Side-chain requirements of a nanobody directed at a PRC-barrel domain

A surface that mixes nonpolar and charged groups poses a double problem for a binder, which must cover the hydrophobic side chains while leaving the polar ones either solvated or paired. The site considered here, on a PRC-barrel domain-containing protein from the DPANN group, was of this kind, with isoleucine, proline, alanine and phenylalanine lying among basic residues and beside an acidic tail.

Target sequence: MLKIKKISEMIGMKVFTDSGEFFGEIEEANLLDNKIESWRMRVARESNVSSFLGGARGIIVPHQFVKSVGDVVIISKAAIPSASSEESDEII

Starting nanobody sequence: QLQLVESGGGLVQAGGSLRLSCTASGSAYGAGWFRQGPGKEREFVAYIDVGSGSTYYADSVKGRFTISRDNAKNTLYLQMNSLKSEDTAVYYCAAVIKYWYYSLVWGKGTRVTVSS

Modelled complex:
Amino acid sequence: MLKIKKISEMIGMKVFTDSGEFFGEIEEANLLDNKIESWRMRVARESNVSSFLGGARGIIVPHQFVKSVGDVVIISKAAIPSASSEESDEII
Amino acid sequence: QLQLVESGGGLVQAGGSLRLSCTASGSAYGAGWFRQGPGKEREFVAYIDVGSGSTYYADSVKGRFTISRDNAKNTLYLQMNSLKSEDTAVYYCAAVIKYWYYSLVWGKGTRVTVSS
């Protein structure tokens, strides 16, 4: 990183996809050994993507899908499952 | 728990091709490939969302790699063409499962070495 960012500053930061879709916010950072492995992100009830999650609280996004951290966090759209009512019957 | 087994890795000359396979023991919401080169951090390669069929690629592999899936065999593929020495890495299959949160489970990896 070109600039130090505190994990405490990350908690509650808004999360958007790289297509500009609002997702929700950072809830937790997960470490594996001495490195950040993934981020727990809670989906916001007002987000357009919340209906795609079939009642899940959000996603645990591997760090590799975090594209940038600034005033907000940008994640790859690939991190968001494209779920529907029909999809849940076939997947689970 | 969902099990992922990769295969198809090996030694190949630059400009050559390989096809990686990943067989899953059950269903997933999406699946993809990541890789880790010597002394490097793991990086995203390609991903397919099962629900929409949408595919995603890292810029470094666009036009050379193709991700696909065979539902009947519950198998994910990565066709790798025009291989370069910088494609040398351990390639990991990953799949999306759902509990309280959607998350990834990882395979053990298959090694790809591209020689000049």

All structures were computed, and every statement about binding derived from a prediction of the interface, with nothing measured. Residues were numbered sequentially along each chain, without an antibody numbering scheme.

In the starting model, the binder's third hypervariable loop (CDR3) paired its backbone with the target's Arg57 to Ile60 segment. The framework residues Phe34 and Phe44 lay against target Phe65, and binder Glu41 formed a salt bridge with target Lys35. Each mutant was built from and compared with the current lead, initially this design.

The first mutant carried Tyr102→Thr in CDR3. The tyrosine had nestled among target Leu53, Ala56, Ile59 and Pro81 and hydrogen-bonded to the Leu53 backbone, while its own backbone paired with Gly58 and Ile60. Predicted binding was much weaker, and no reliable complex was obtained. Threonine could in principle have kept the backbone pairing, but was probably too short to fill this nonpolar niche.

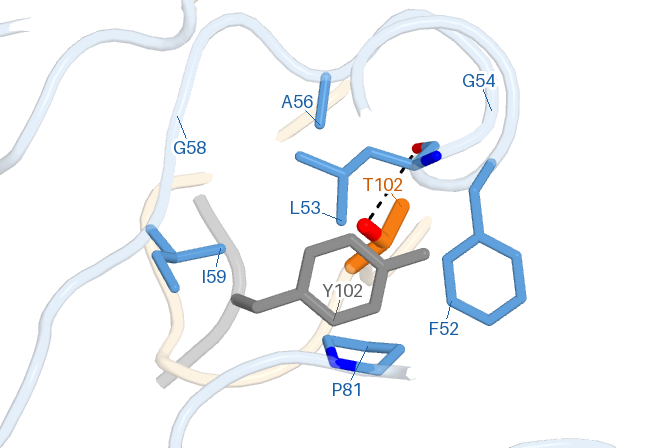
Tyr102→Thr, with the old side chain gray, the new one orange, and target residues including Leu53, Ile59 and Pro81 blue. Dashes in these pictures mark polar contacts in a single prediction; the text goes by what most predictions agree on, which may be fewer bonds.

Tyr47→Asp altered a residue at the start of CDR2 that had rested against target Ala78. This edit greatly weakened predicted binding and left the binder's placement uncertain. A carboxylate beside an alanine methyl group would probably have lost water without gaining a polar partner.

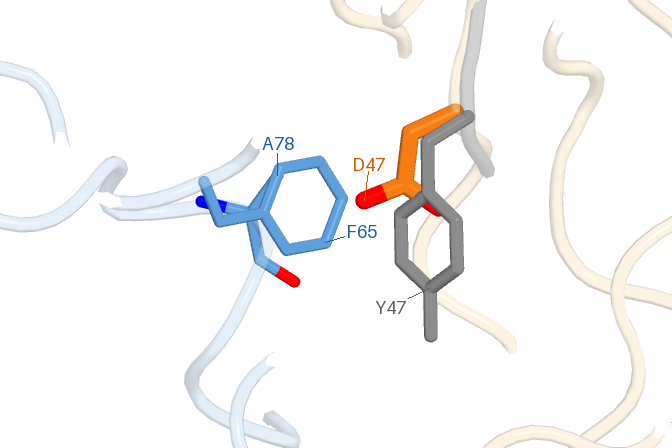
Tyr47→Asp, laid onto the lead's pose, with target Phe65 and Ala78.

In CDR1, Tyr29→Leu replaced a side chain that only grazed Ile91 in the target's tail. The mutant was predicted to bind much more weakly and had no dependable pose. So slight an original contact did not explain the size of the loss.

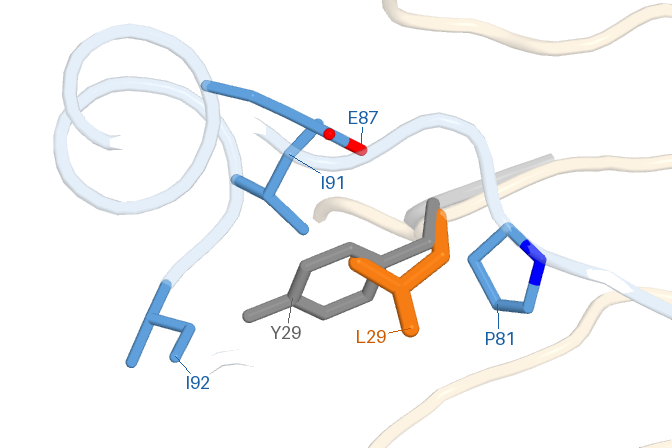
Tyr29→Leu, laid onto the lead's pose, with target Pro81, Glu87, Ile91 and Ile92.

Lys98→Glu reversed the charge of a CDR3 residue that had hydrogen-bonded to the backbone of target Gly54. Much weaker predicted binding followed, and the new contacts could not be assigned. Lysine can donate a hydrogen bond to a backbone carbonyl whereas glutamate cannot, and repulsion from the target's acidic tail may have added to the cost.

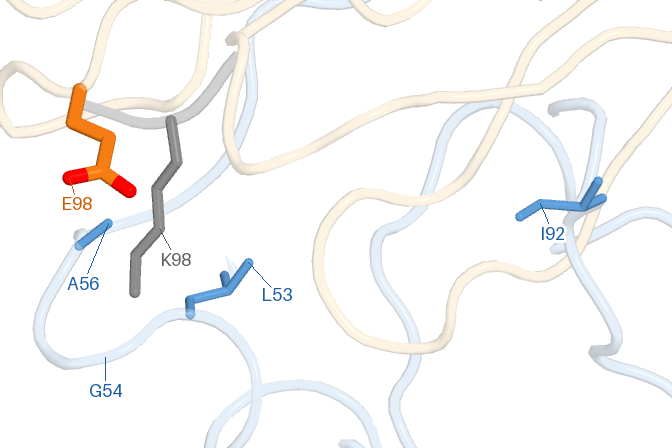
Lys98→Glu with target Leu53, Gly54, Ala56 and Ile92.

Tyr102→Arg put a long, charged side chain in place of the ring held among target Leu53, Ile59 and Pro81. Binding was computed to be far weaker, with no trustworthy geometry. Arginine had ample reach and could donate hydrogen bonds, but its charge and flexibility presumably suited these nonpolar neighbours poorly.

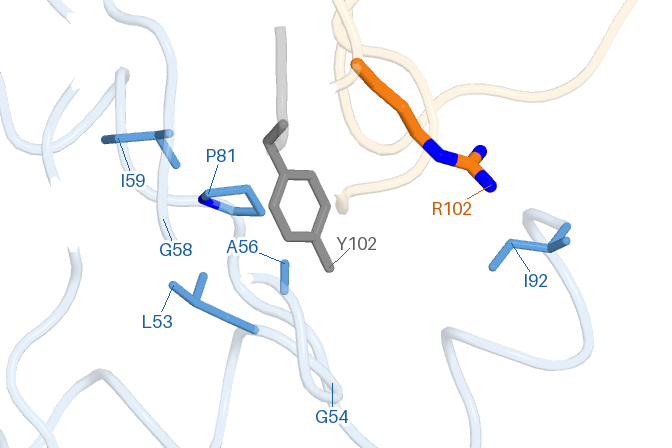
Tyr102→Arg, laid onto the lead's pose, with target Leu53, Ala56, Ile59 and Pro81.

Tyr29→Trp enlarged the CDR1 ring that had brushed target Ile91. Predicted binding fell far below that of the current lead. The complex could not be modelled with confidence, but the result suggested that a large aromatic surface was not sufficient at this position.

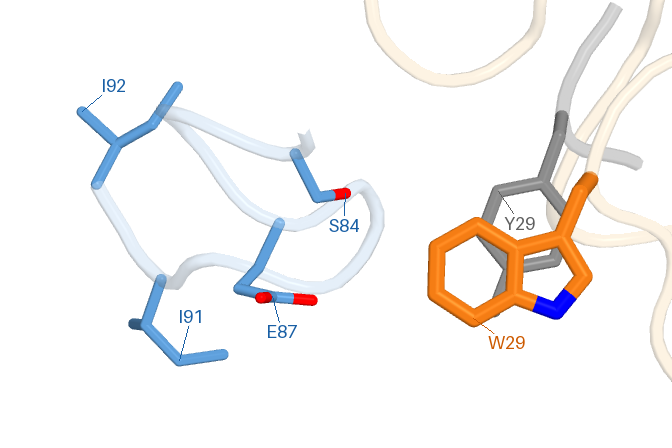
Tyr29→Trp with target Ser84, Glu87, Ile91 and Ile92.

Tyr29→Ala cut the same residue, in marginal contact with target Ile91, back to a methyl group. This mutant also had much weaker predicted binding and an unresolved pose. Small, aliphatic and larger aromatic replacements had thus fared alike, hinting at a role for tyrosine, perhaps in shaping the loop, that the starting contacts did not reveal.

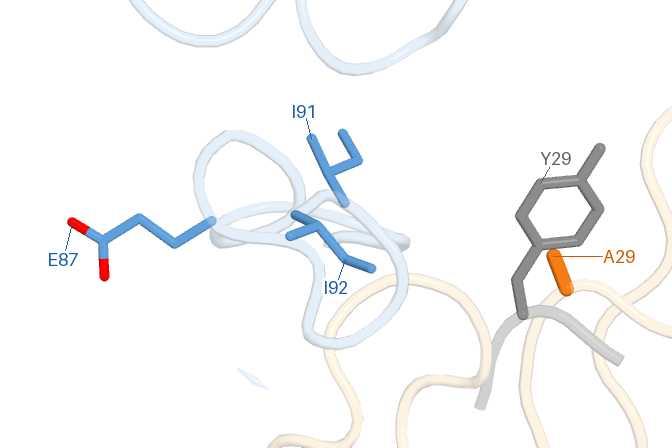
Tyr29→Ala with target Glu87, Ile91 and Ile92.

Ser103→Leu added nonpolar bulk to a CDR3 residue lying against target Ile60. The prediction was for much weaker binding, without a settled arrangement of the chains. Although leucine and isoleucine are chemically compatible, there may have been too little room so close to the paired backbones.

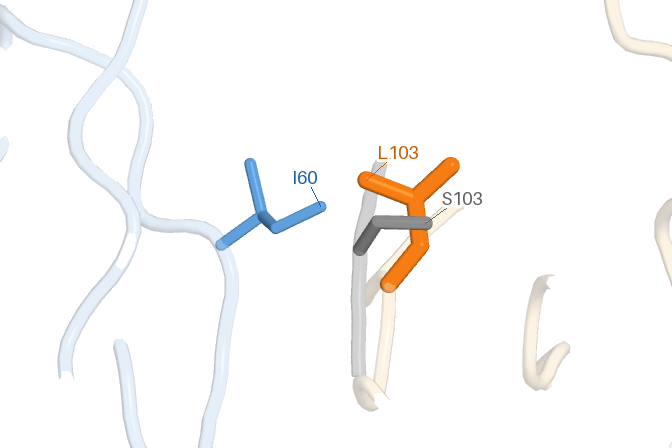
Ser103→Leu with target Ile60.

One mutant combined Tyr29→Phe with Tyr99→Asn, at binder residues that lightly touched target Ile91 and Ala56, respectively. Its predicted binding was weaker, and its pose was uncertain. The loss was smaller than with the earlier edits at position 29, so phenylalanine may have preserved part of what the tyrosine supplied, but the effects of the two edits could not be separated.

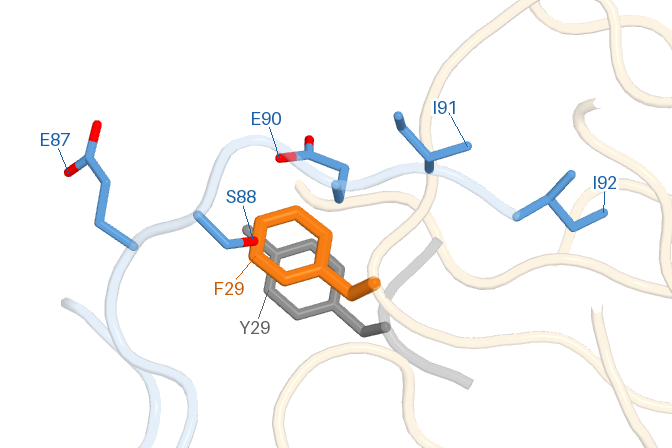
Tyr29→Phe with target Glu87, Ser88, Glu90, Ile91 and Ile92.

Tyr102→His substituted a smaller, more polar ring for the one contacting target Leu53, Ala56, Ile59 and Pro81. Predicted binding weakened sharply, and no credible pose emerged. Like threonine and arginine, histidine probably lacked the broad nonpolar face that this niche favored.

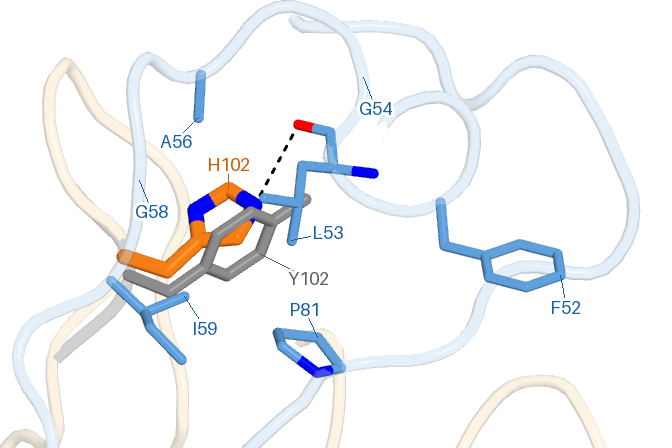
Tyr102→His with target Phe52, Leu53, Ile59 and Pro81.

Asp49→Glu and Tyr56→His were made together, in and beside CDR2. The aspartate had lain against target Ser82 and hydrogen-bonded to its backbone, and the tyrosine had contacted target Lys77 and Ala78. The pair gave much weaker predicted binding and no interpretable interface, leaving the starting design as the current lead. A longer acid may have overshot its partner, or a smaller ring covered less surface, but neither edit was tested alone.

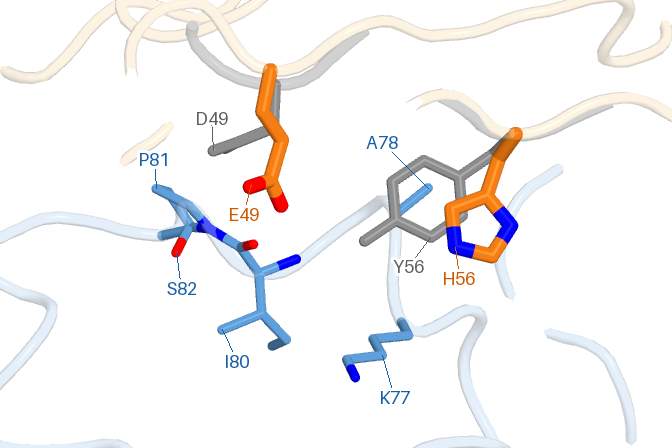
Asp49→Glu and Tyr56→His, laid onto the lead's pose, with target Lys77, Ala78 and Ser82.

Leu104→Tyr changed a residue late in CDR3 that had rested on target Pro62. Predicted binding was much stronger, and this mutant became the current lead. The tyrosine kept the Pro62 contact and also reached target Phe65, while binder Arg42 gained contact with target Gln64 and binder Trp106 with target Pro62. Aromatic rings pack well against both proline and phenylalanine, and this one probably joined the CDR3 and framework contacts into a more continuous surface.

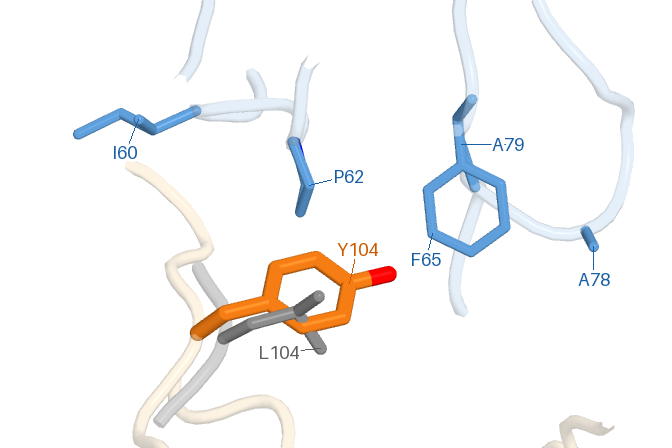
Leu104→Tyr with target Ile60, Pro62, Phe65, Ala78 and Ala79.

With Tyr104 in place, Tyr102→Val exchanged the ring among target Leu53, Ile59 and Pro81 for a short, branched hydrocarbon. Binding was predicted to be far weaker, and the binder could no longer be placed reliably. Nonpolar character alone was apparently insufficient, and the replacements at this position together pointed to a need for tyrosine's size and shape as well.

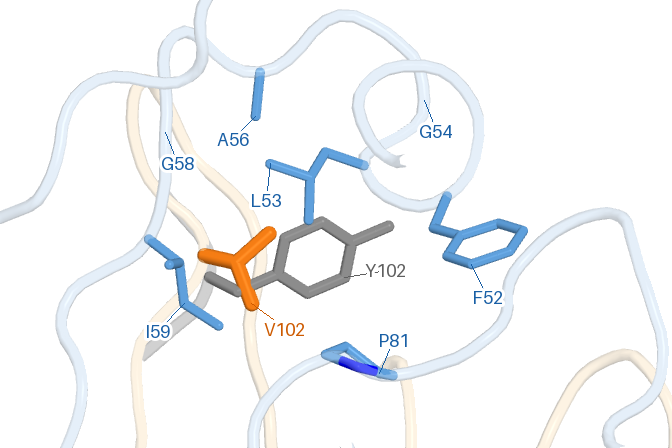
Tyr102→Val with target Leu53, Ala56, Ile59 and Pro81.

Tyr29→His was then paired with Tyr99→Asn. In the current lead, Tyr29 lay against target Ser88 and Ile92, and Tyr99 still only skimmed target Ala56. The combination weakened predicted binding. His29 made no consistent contact with the target, whereas Asn99 kept the glancing one with Ala56. Lost packing against the tail was therefore a plausible cause, although a contribution from the edit at position 99 could not be excluded.

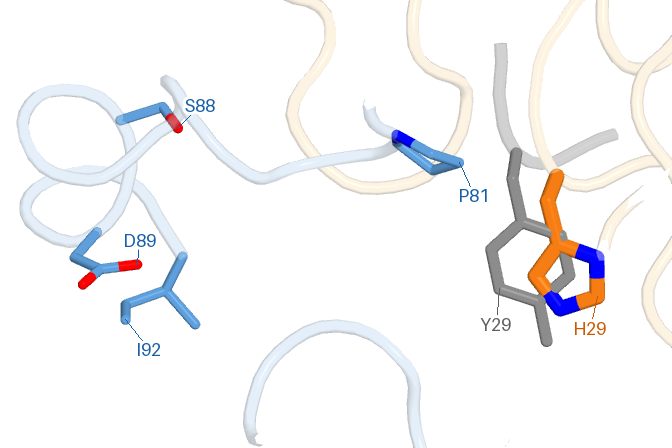
Tyr29→His with target Pro81, Ser88, Asp89 and Ile92.

Tyr56→Asn removed the ring beside CDR2 that covered target Ala78. Relative to the current lead, predicted binding was much weaker. Asparagine had no persistent contact with the target and was probably too short and polar to cover the alanine. This agreed with the earlier mutant containing His56, although that one had carried a second edit.

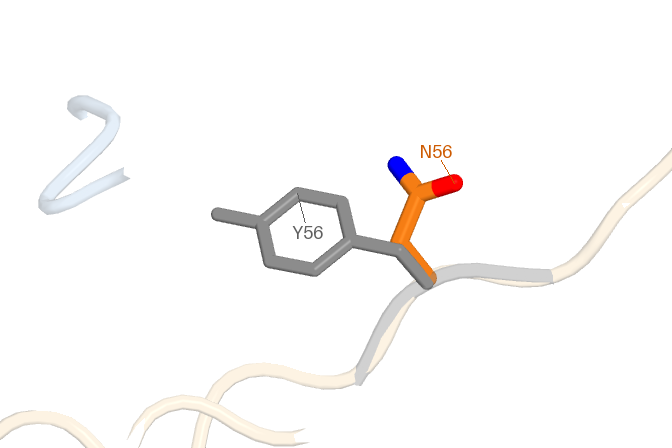
Tyr56→Asn, with the old binder laid onto the new pose and no target residue near enough to be drawn.

Val96→Leu lengthened a residue near the base of CDR3 that had made no stable contact with the target. The edit strengthened predicted binding and was carried forward with Tyr104. Leu96 reached target Pro81, probably because its extra carbon bridged a small gap, and binder Tyr47 gained packing against target Phe65 and Ala78. Meanwhile, binder Asp49 lost its packing against target Ser82, though it remained hydrogen-bonded there. Binder Tyr102 also lost its hydrogen bond to the target's Leu53 backbone, which suggested that this bond mattered less than the packing of the ring.

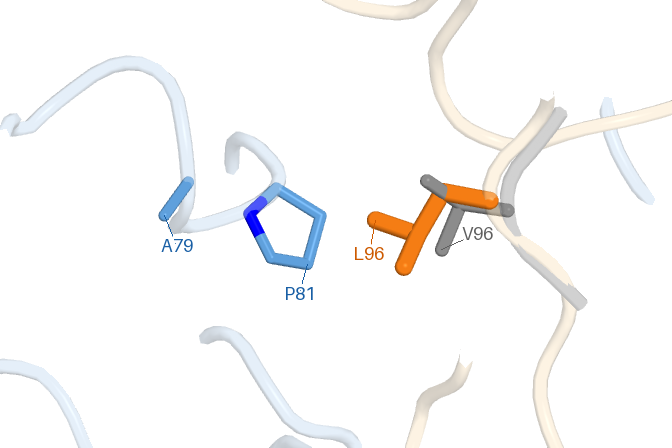
Val96→Leu with target Ala79 and Pro81.

Asp49→Thr replaced the CDR2 carboxylate that, in the current lead, hydrogen-bonded to both the backbone and the side chain of target Ser82. The result was much weaker predicted binding. Threonine did not engage the target steadily, presumably because its short, neutral side chain could not reproduce those bonds. Taken with the double mutant containing Glu49, this suggested a preference for a carboxylate at aspartate's particular reach.

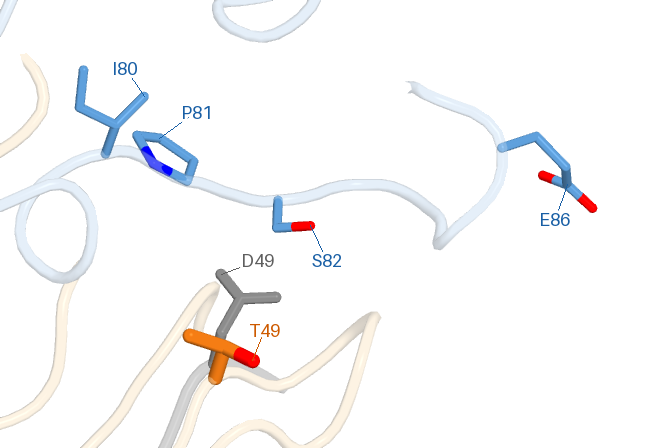
Asp49→Thr with target Ile80, Pro81, Ser82 and Glu86.

Tyr99→Gly and Trp100→Asp removed adjacent aromatic side chains from CDR3. Tyr99 had scarcely met target Ala56, and Trp100 in the current lead engaged target Arg57 only through a hydrogen bond between their backbones. Predicted binding was stronger, and both edits were kept. Asp100 preserved the backbone bond, lay against Arg57 and formed a salt bridge with it. Gly99 remained in slight contact with Ala56, and binder Asp49 recovered its packing against target Ser82. The new charge pair offered a likely explanation, but glycine may also have eased the turn of the loop, and the gain could not be assigned to either edit alone.

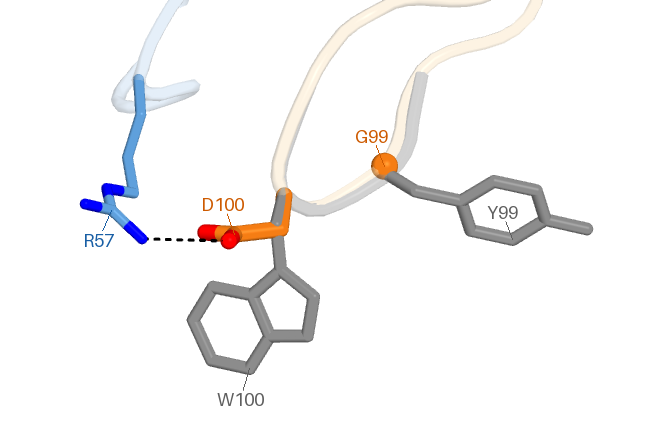
Tyr99→Gly and Trp100→Asp with target Arg57.

This mutant was the best design of the series. It differed from the start by Val96→Leu, Tyr99→Gly, Trp100→Asp and Leu104→Tyr, all in CDR3, and had much stronger predicted binding and a confidently modelled interface.

Final nanobody sequence: QLQLVESGGGLVQAGGSLRLSCTASGSAYGAGWFRQGPGKEREFVAYIDVGSGSTYYADSVKGRFTISRDNAKNTLYLQMNSLKSEDTAVYYCAALIKGDYYSYVWGKGTRVTVSS

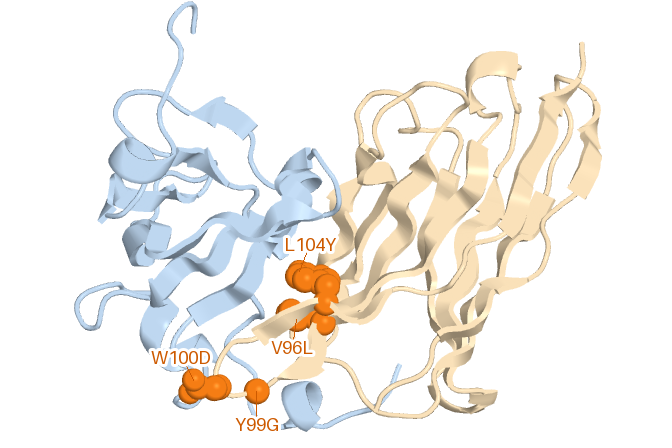
The whole final complex, with the target pale blue, the binder pale orange and the side chains that differ from the start as orange spheres.

Overall, the predictions favored a binder whose CDR3 paired with the backbone of the target's Arg57 to Ile60 segment and covered the nonpolar surface around it. Tyr102 filled the niche bounded by target Leu53, Ile59 and Pro81, Tyr104 spanned target Pro62 and Phe65, and Leu96 reached Pro81. Between the two tyrosines, the small Ser103 was preferred to leucine. The favored polar residues each had a defined partner: Lys98 at the target's Gly54 backbone, Asp49 at target Ser82, and Asp100, introduced together with Gly99, at target Arg57. Binder Tyr101, Phe34 and Phe44 also contributed to the modelled interface, as did salt bridges from Glu41 and Arg42 to target Lys35 and Glu37, but these positions were never varied.

Outside CDR3, the predictions also favored tyrosine at binder positions 47 and 56, over target Ala78, and at position 29, which in the final model touched target Ser88 and hydrogen-bonded to Asp89. The changes they argued against were replacing these tyrosines or Tyr102, bringing charge onto the nonpolar patches, crowding position 103, reversing the charge at position 98, and altering the reach or charge of Asp49.